Engineer: The binder covers a patch of strands and neighbouring loops on the target, a GST N-terminal domain-containing protein from Streptomycetaceae.

The target sequence is: MYPSKIVTAAVLAAATAATLATAGTATAAAARTGNQPVEVVRPGQVVDTGHGVDLQLNRTDRCLGTPVAWSCKSVVDGNQPPGTVSVQTQGDATGTVYSPLYIGSGKAARMTVTEDGVTYDVQVVTLPGSPGYATGWAWGAPQSDLNDIPQVTVFDRSGAVLAQS

The starting 68-residue minibinder is: MYIRIPDGDRWILLSIEELPDGRFRVKVSDNGVVIKELILDEEELRKLIESWAKSENPDKFVEDVKKM

Co-folded model of the target and the binder:
């Protein structure tokens, strides 16, 4: 069930560098770089990722989507084994959100998503304490080949790999 | 709009297009092969996505979709 209405206007500040694309000097920066602090949210809190897509972390599931396309994946039913990471992708002509889901006891501090040679640094999101999972989001370009599966790597604070898909 | 949730080496893709009358054309693909095309209202679309997200395995979801 989609959570209660969030009336926060997410103004997309599209800093398009390509007003002069005919000059051939525009560099498309499709991926964010660098480390981002892990965001800790309350159970049930809705995170606005932009583009009308929300992320919600509950004690036993994680949800992602829009009012009409809302999906929740259990983090406790064993469908995704502990020690693994998956990624849900969702998008349209304006962009693609990548939302990894790491299930396990490790303390995820950073996640990356790689597709078509582009690596995105994920805004990691989790619950307080030891919830047994971490997730996040990163926006990228619209996907040109919907059959490609992105690769995800999850790191702890020391830089050790906790999981990789 | 598209939504993909991988499950192991398999993936299900939903391609969702809103029609002028407010209904949705939904193409369901299984590992890149369209297995069903549906015209759904908003409530039917929500139920389809919920059933997909709660499915324990993709074989069950695919079997159910083919019967729609």
């Amino acid at each position: 069930m989609y959570p209660s209405k969030i009336v926060t206007a997410a103004v997309l500040a599209a800093a398009t560098a390509a007003t002069l694309a005919t000059a051939g000097t525009a560099t498309a920066a499709a991926a964010r770089t660098g480390n981002q602090p892990v965001e800790v949210v309350r159970p049930g809190q809705v995170v606005d990722t932009g583009h009308g897509v929300d992320l919600q972390l509950n004690r036993t599931d994680r949800c992602l989507g829009t009012p009409v396309a809302w999906s929740c994946k259990s983090v406790v039913d064993g469908n995704q084994p502990p020690g693994t990471v998956s990624v849900q992708t969702q998008g349209d002509a304006t962009g693609t959100v990548y939302s990894p889901l790491y299930i396990g006891s490790g303390k995820a501090a950073r996640m990356t998503v790689t597709e078509d040679g582009v690596t995105y640094d994920v805004q990691v999101v989790t619950l307080p304490g030891s919830p047994g999972y971490a997730t996040g989001w990163a926006w990228g370009a619209p996907q040109s080949d919907l059959n490609d599966i992105p690769q995800v790597t999850v790191f702890d604070r020391s830089g050790a790999v906790l999981a990789q898909s | 709009m598209y939504i993909r949730i991988p499950d192991g080496d398999r993936w299900i893709l939903l391609s969702i297009e809103e029609l002028p009358d407010g209904r949705f054309r939904v193409k369901v693909s299984d590992n890149g092969v369209v297995i069903k095309e549906l015209i759904l209202d908003e409530e039917e679309l929500r139920k389809l996505i919920e059933s997909w997200a709660k499915s324990e395995n993709p074989d069950k979801f695919v079997e159910d979709v083919k019967k729609m």

Analyst: The binder's first strand pairs with the target strand carrying Thr89 and Gly91. Its second strand meets the target loop from Leu146 to Ile149, and its first helix lies over target Val68, Ala69 and Ser71. All structures and binding effects here are computed, not measured.

Engineer: Each variant is compared with the parent, the best design so far. What does W11M/E56D do? Binder Trp11, on the second strand, rests against target Asn147 and Ile149, while binder Glu56, in a loop, grazes target Asn79.

Analyst: The predicted effect is positive, and this becomes the parent. Met11 keeps both partners, Asp56 settles against Asn79, and the backbone of binder Gly32 gains a hydrogen bond to Asn147. Neither substitution can take the credit alone.

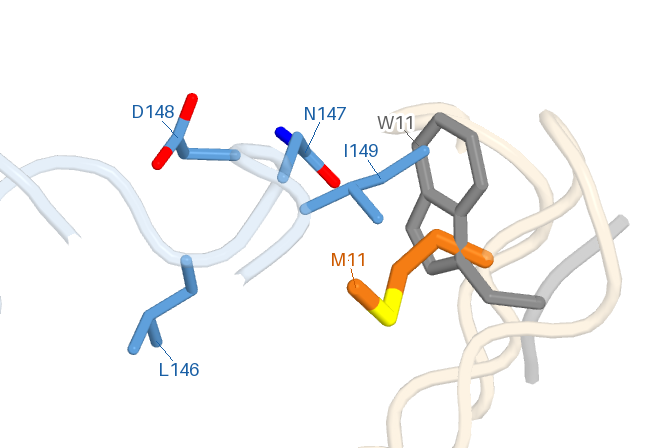
W11M beside target Asn147 and Ile149, with the old side chain gray, the new one orange and target residues blue. Only one of the repeated predictions is pictured each time, with dashes for its possible hydrogen bonds; the discussion ignores those that don't recur across predictions.

Engineer: And P6A/D9F? Binder Pro6, on the first strand, contacts target Val87 and Ile149, and binder loop residue Asp9 just reaches Ile149.

Analyst: The modelled interaction is essentially unchanged, so the parent stays. Ala6 makes a backbone hydrogen bond with Val87 but gives up proline's packing, and Phe9 finds no lasting partner. Gains and losses may cancel.

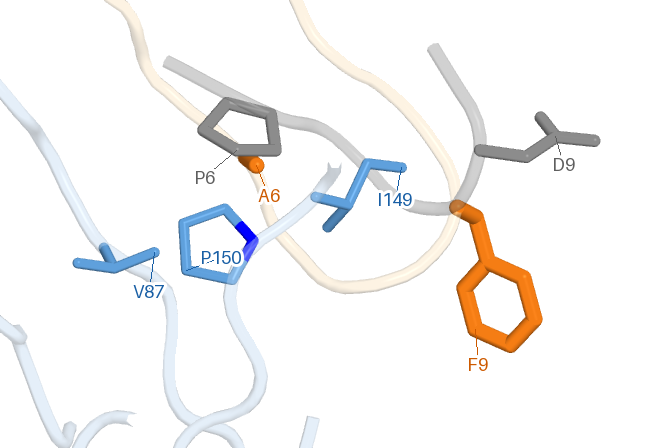
P6A/D9F with target Val87, Ile149 and Pro150.

Engineer: In the binder's helix, Lys54 brushes target Asn79. How does K54I fare?

Analyst: It is expected to hurt. Ile54 only skims target Cys72, and such marginal contacts don't explain the result.

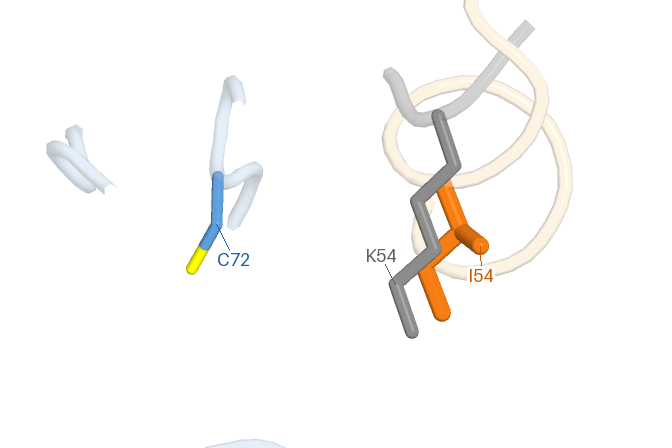
K54I near target Cys72.

Engineer: What about M11A, where binder Met11 lies against target Asn147 and Ile149?

Analyst: The modelled interaction gets weaker. Ala11 loses Asn147 and hardly reaches Ile149, so a methyl group is probably too short to cover this loop.

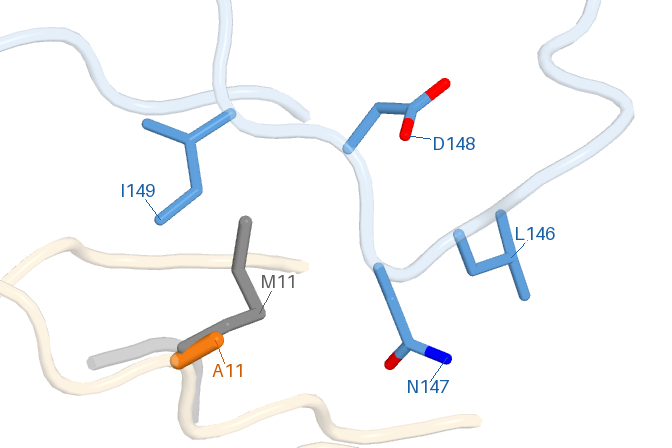
M11A beside the target loop from Leu146 to Ile149.

Engineer: Binder Ile3 sits against target Gln88 and Gln90. What happens with I3V?

Analyst: The predicted effect is strongly negative. Val3 touches the same glutamines, so the contacts offer no clear explanation. With one carbon fewer, it may fill the space between them less well.

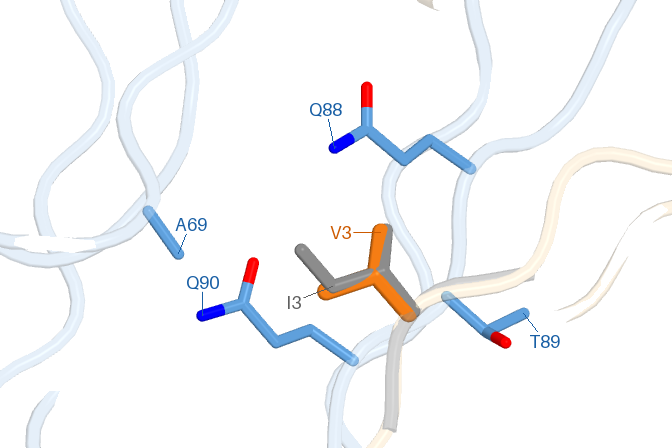
I3V with target Ala69, Gln88 and Gln90.

Engineer: And Y2F? Binder Tyr2 contacts target Gly91, Asp92 and Leu146, pairs with Gly91 through the backbone, and hydrogen-bonds to target Thr96.

Analyst: This substitution is expected to hurt. Phe2 keeps Gly91 and Leu146 and adds target Thr89 and Gln90, but loses Asp92 and the Thr96 bond. Binder Gly32 also loses its bond to target Asn147. In this parent, the combined losses may outweigh the gains.

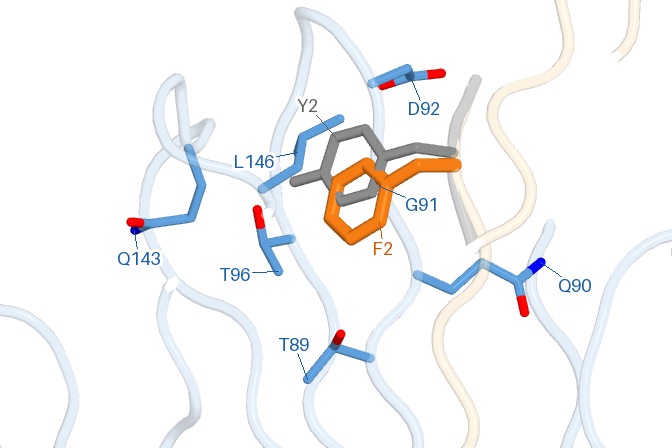
Y2F among target Gly91, Asp92, Thr96 and Leu146.

Engineer: What does P6L do to the spot where binder Pro6 meets target Val87 and Ile149?

Analyst: The modelled interaction gets stronger, and Leu6 is carried forward. It forms a backbone hydrogen bond with Val87 and nestles against Val87, Ile149 and target Pro150. Unlike proline, leucine has a backbone NH available for strand pairing. Alanine also makes the bond, without a net gain alongside D9F, so the larger nonpolar side chain probably matters too.

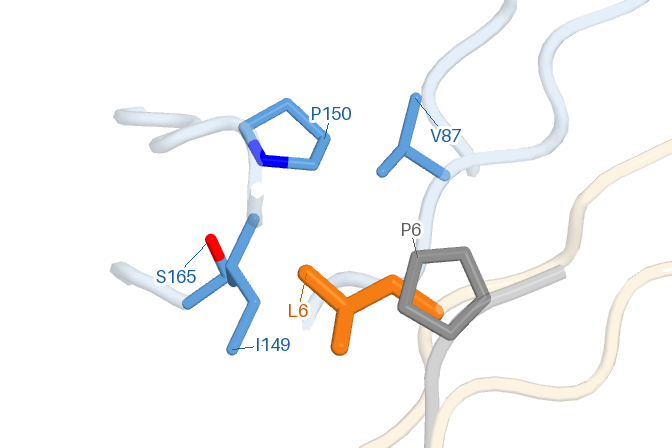
P6L with target Val87, Ile149 and Pro150.

Engineer: Binder Leu45, in the helix, makes only glancing contact with target Val68. How about L45W?

Analyst: The predicted effect is negative. Trp45 hydrogen-bonds to the Val68 backbone, but binder Glu42 no longer rests on that valine. The new bond may not repay the disturbed packing.

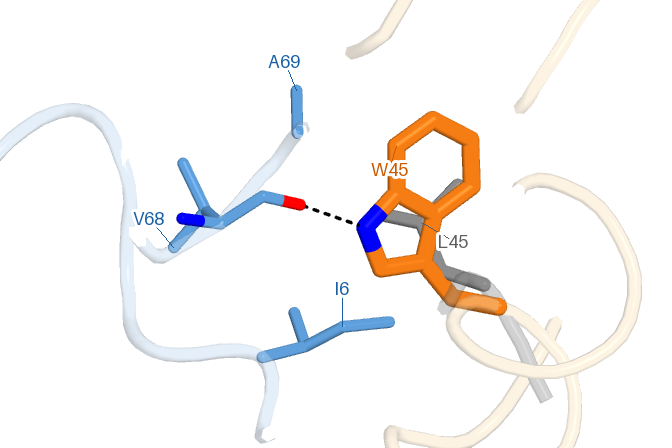
L45W near target Val68 and Ala69, with the old binder laid onto the new pose.

Engineer: In this parent, binder Asp56 only grazes target Asn79. What comes of D56T?

Analyst: The predicted effect is neutral, so Asp56 stays. The Thr56 backbone hydrogen-bonds to Asn79, and binder Asp7 picks up target Gln80, apparently to little net benefit.

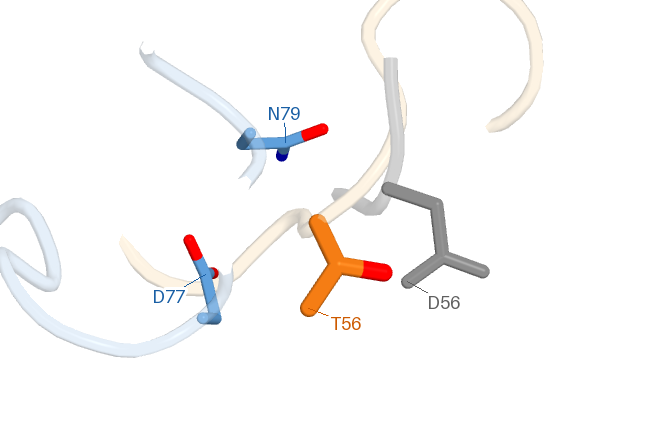
D56T beside target Asp77 and Asn79.

Engineer: And R46M? Binder Arg46, also helical, lightly touches target Pro67 and Val68.

Analyst: That is expected to hurt. Met46 does lie against Val68, so the contacts leave the decline unexplained.

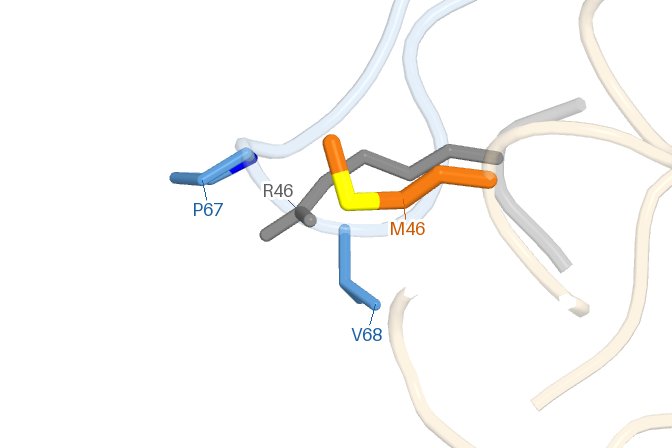
R46M with target Pro67 and Val68.

Engineer: What does Y2F do with Leu6 in place? Binder Tyr2 now contacts target Thr89, Gln90, Gly91 and Leu146, pairs with the Gly91 backbone, and hydrogen-bonds to target Thr96 and Gln143.

Analyst: Here it is expected to help, and it joins the parent. Phe2 retains the packing and backbone pairing while dropping both side-chain hydrogen bonds. This time there is no contact with target Asp92 to lose, though that doesn't explain a gain. The hydroxyl's worth seems to depend on how the rest of the strand sits.

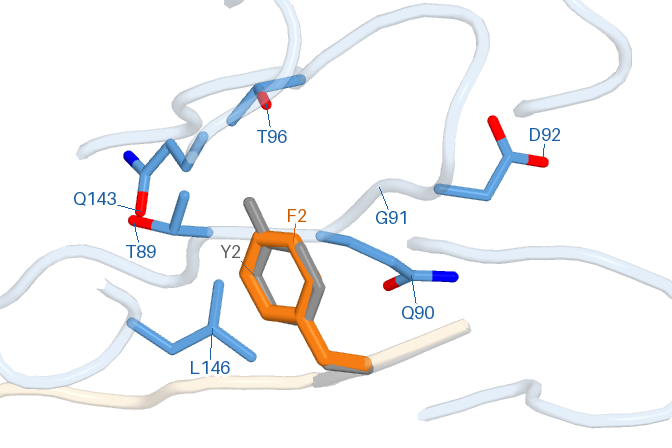
Y2F among target Thr89, Gln90, Thr96 and Gln143.

Engineer: Binder Ile5 leans on target Gln88. How does I5Y turn out?

Analyst: The modelled interaction weakens. Tyr5 still meets Gln88, and binder Phe2 gains contacts, but binder Met11 loses target Ile149. The bulky ring may shift the binder's strands.

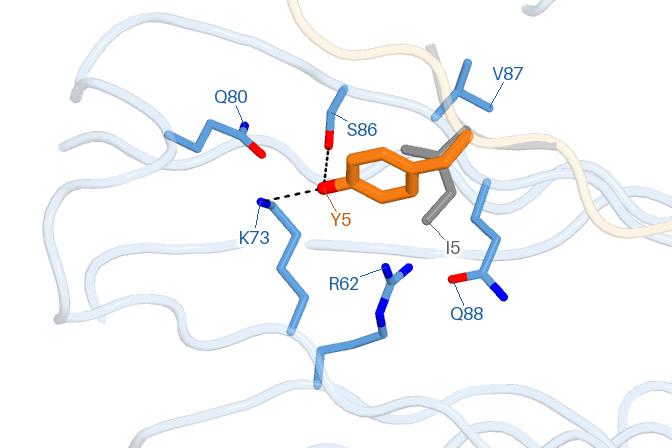
I5Y with target Lys73, Ser86 and Gln88.

Engineer: What about R4G? Binder Arg4 pairs with and lies along target Thr89, and forms a salt bridge with target Glu115. It also hydrogen-bonds to the target's Thr89, Gln143, and the backbones of Leu146 and Asp148.

Analyst: It is expected to hurt badly. Gly4 keeps only the backbone pairing with Thr89. The likely cost is the polar network that arginine's long, charged side chain supplies, and glycine may loosen the strand as well.

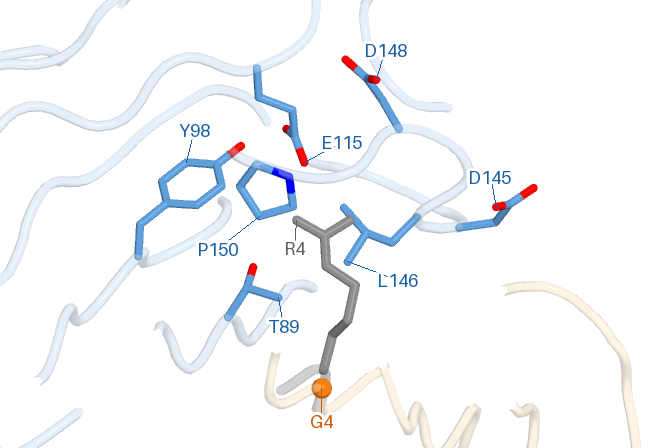
R4G with target Thr89, Glu115, Leu146 and Asp148.

Engineer: Back at binder Leu45, which skims target Val68, what does L45R do?

Analyst: Its predicted effect is negative. Arg45 contacts Val68 and bonds to its backbone, while binder Glu42 loses its hold there, just as with tryptophan. Both larger side chains may crowd that neighbour out.

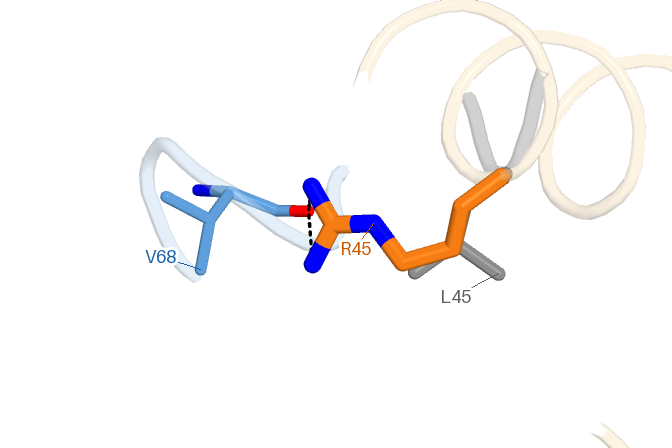
L45R beside target Val68.

Engineer: And F2M/F24V? Binder Phe2 covers target Thr89 through Gly91 and Leu146, and binder Phe24, on the third strand, touches target Val68.

Analyst: The modelled interaction gets far weaker. The binder can't be placed reliably, so there are no new contacts to describe. Removing both rings could cost interface packing or fold stability, and the blame can't be divided.

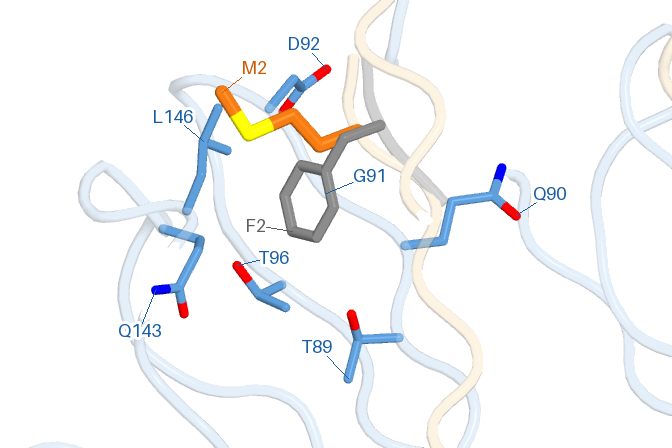
F2M with target Thr89, Gly91 and Leu146.

Engineer: What about M11W/D56E, restoring the starting residues? Binder Met11 contacts target Asn147 and Ile149, and binder Asp56 brushes target Asn79.

Analyst: The predicted effect is large and negative. Trp11 keeps the same partners and the Glu56 backbone bonds to Asn79, but binder Leu6 loses target Pro150. Tryptophan might crowd Leu6, although this variant doesn't isolate either substitution.

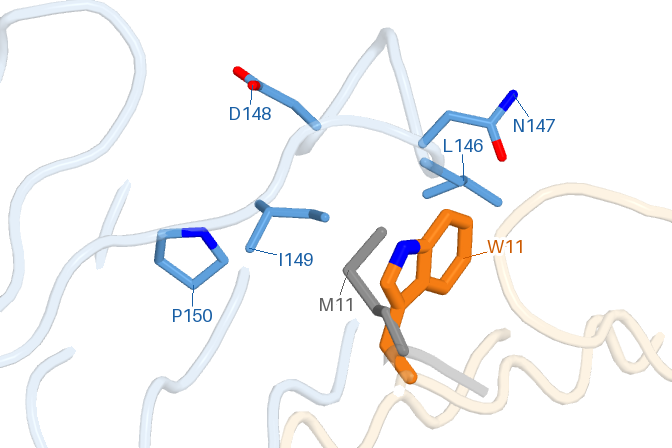
M11W beside target Asn147, Ile149 and Pro150.

Engineer: Which design comes out best overall?

Analyst: The one carrying Y2F/P6L/W11M/E56D. Its modelled interaction is far stronger than the starting design's, and its interface is predicted with confidence.

Its sequence is: MFIRILDGDRMILLSIEELPDGRFRVKVSDNGVVIKELILDEEELRKLIESWAKSDNPDKFVEDVKKM

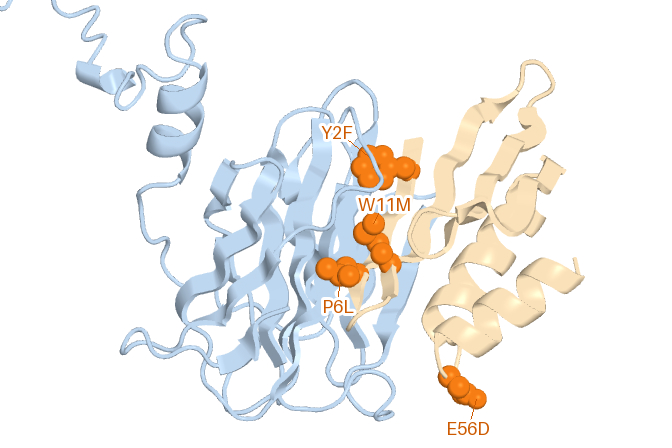
The whole final complex, with the target pale blue, the binder pale orange and side chains that differ from the start as orange spheres.

Engineer: So what does this target want from a binder?

Analyst: The predictions favor a strand paired with the backbone of target Val87, Thr89 and Gly91. Along it, they favor an aromatic ring at binder position 2, with phenylalanine preferred once Leu6 is present, and isoleucines at 3 and 5 against target Gln88. Binder Arg4 reaches target Glu115 and the nearby loop backbone, while binder Leu6 combines strand pairing with nonpolar packing on target Ile149 and Pro150. Beside that strand, methionine suits binder position 11, and position 56 accepts aspartate or threonine.

They disfavor trimming binder Ile3, Arg4 or Met11, removing the rings at 2 and 24 together, and enlarging Ile5 or Leu45. Nonpolar replacements for Arg46 and Lys54 in the binder's helix are also expected to hurt, even where they add a contact.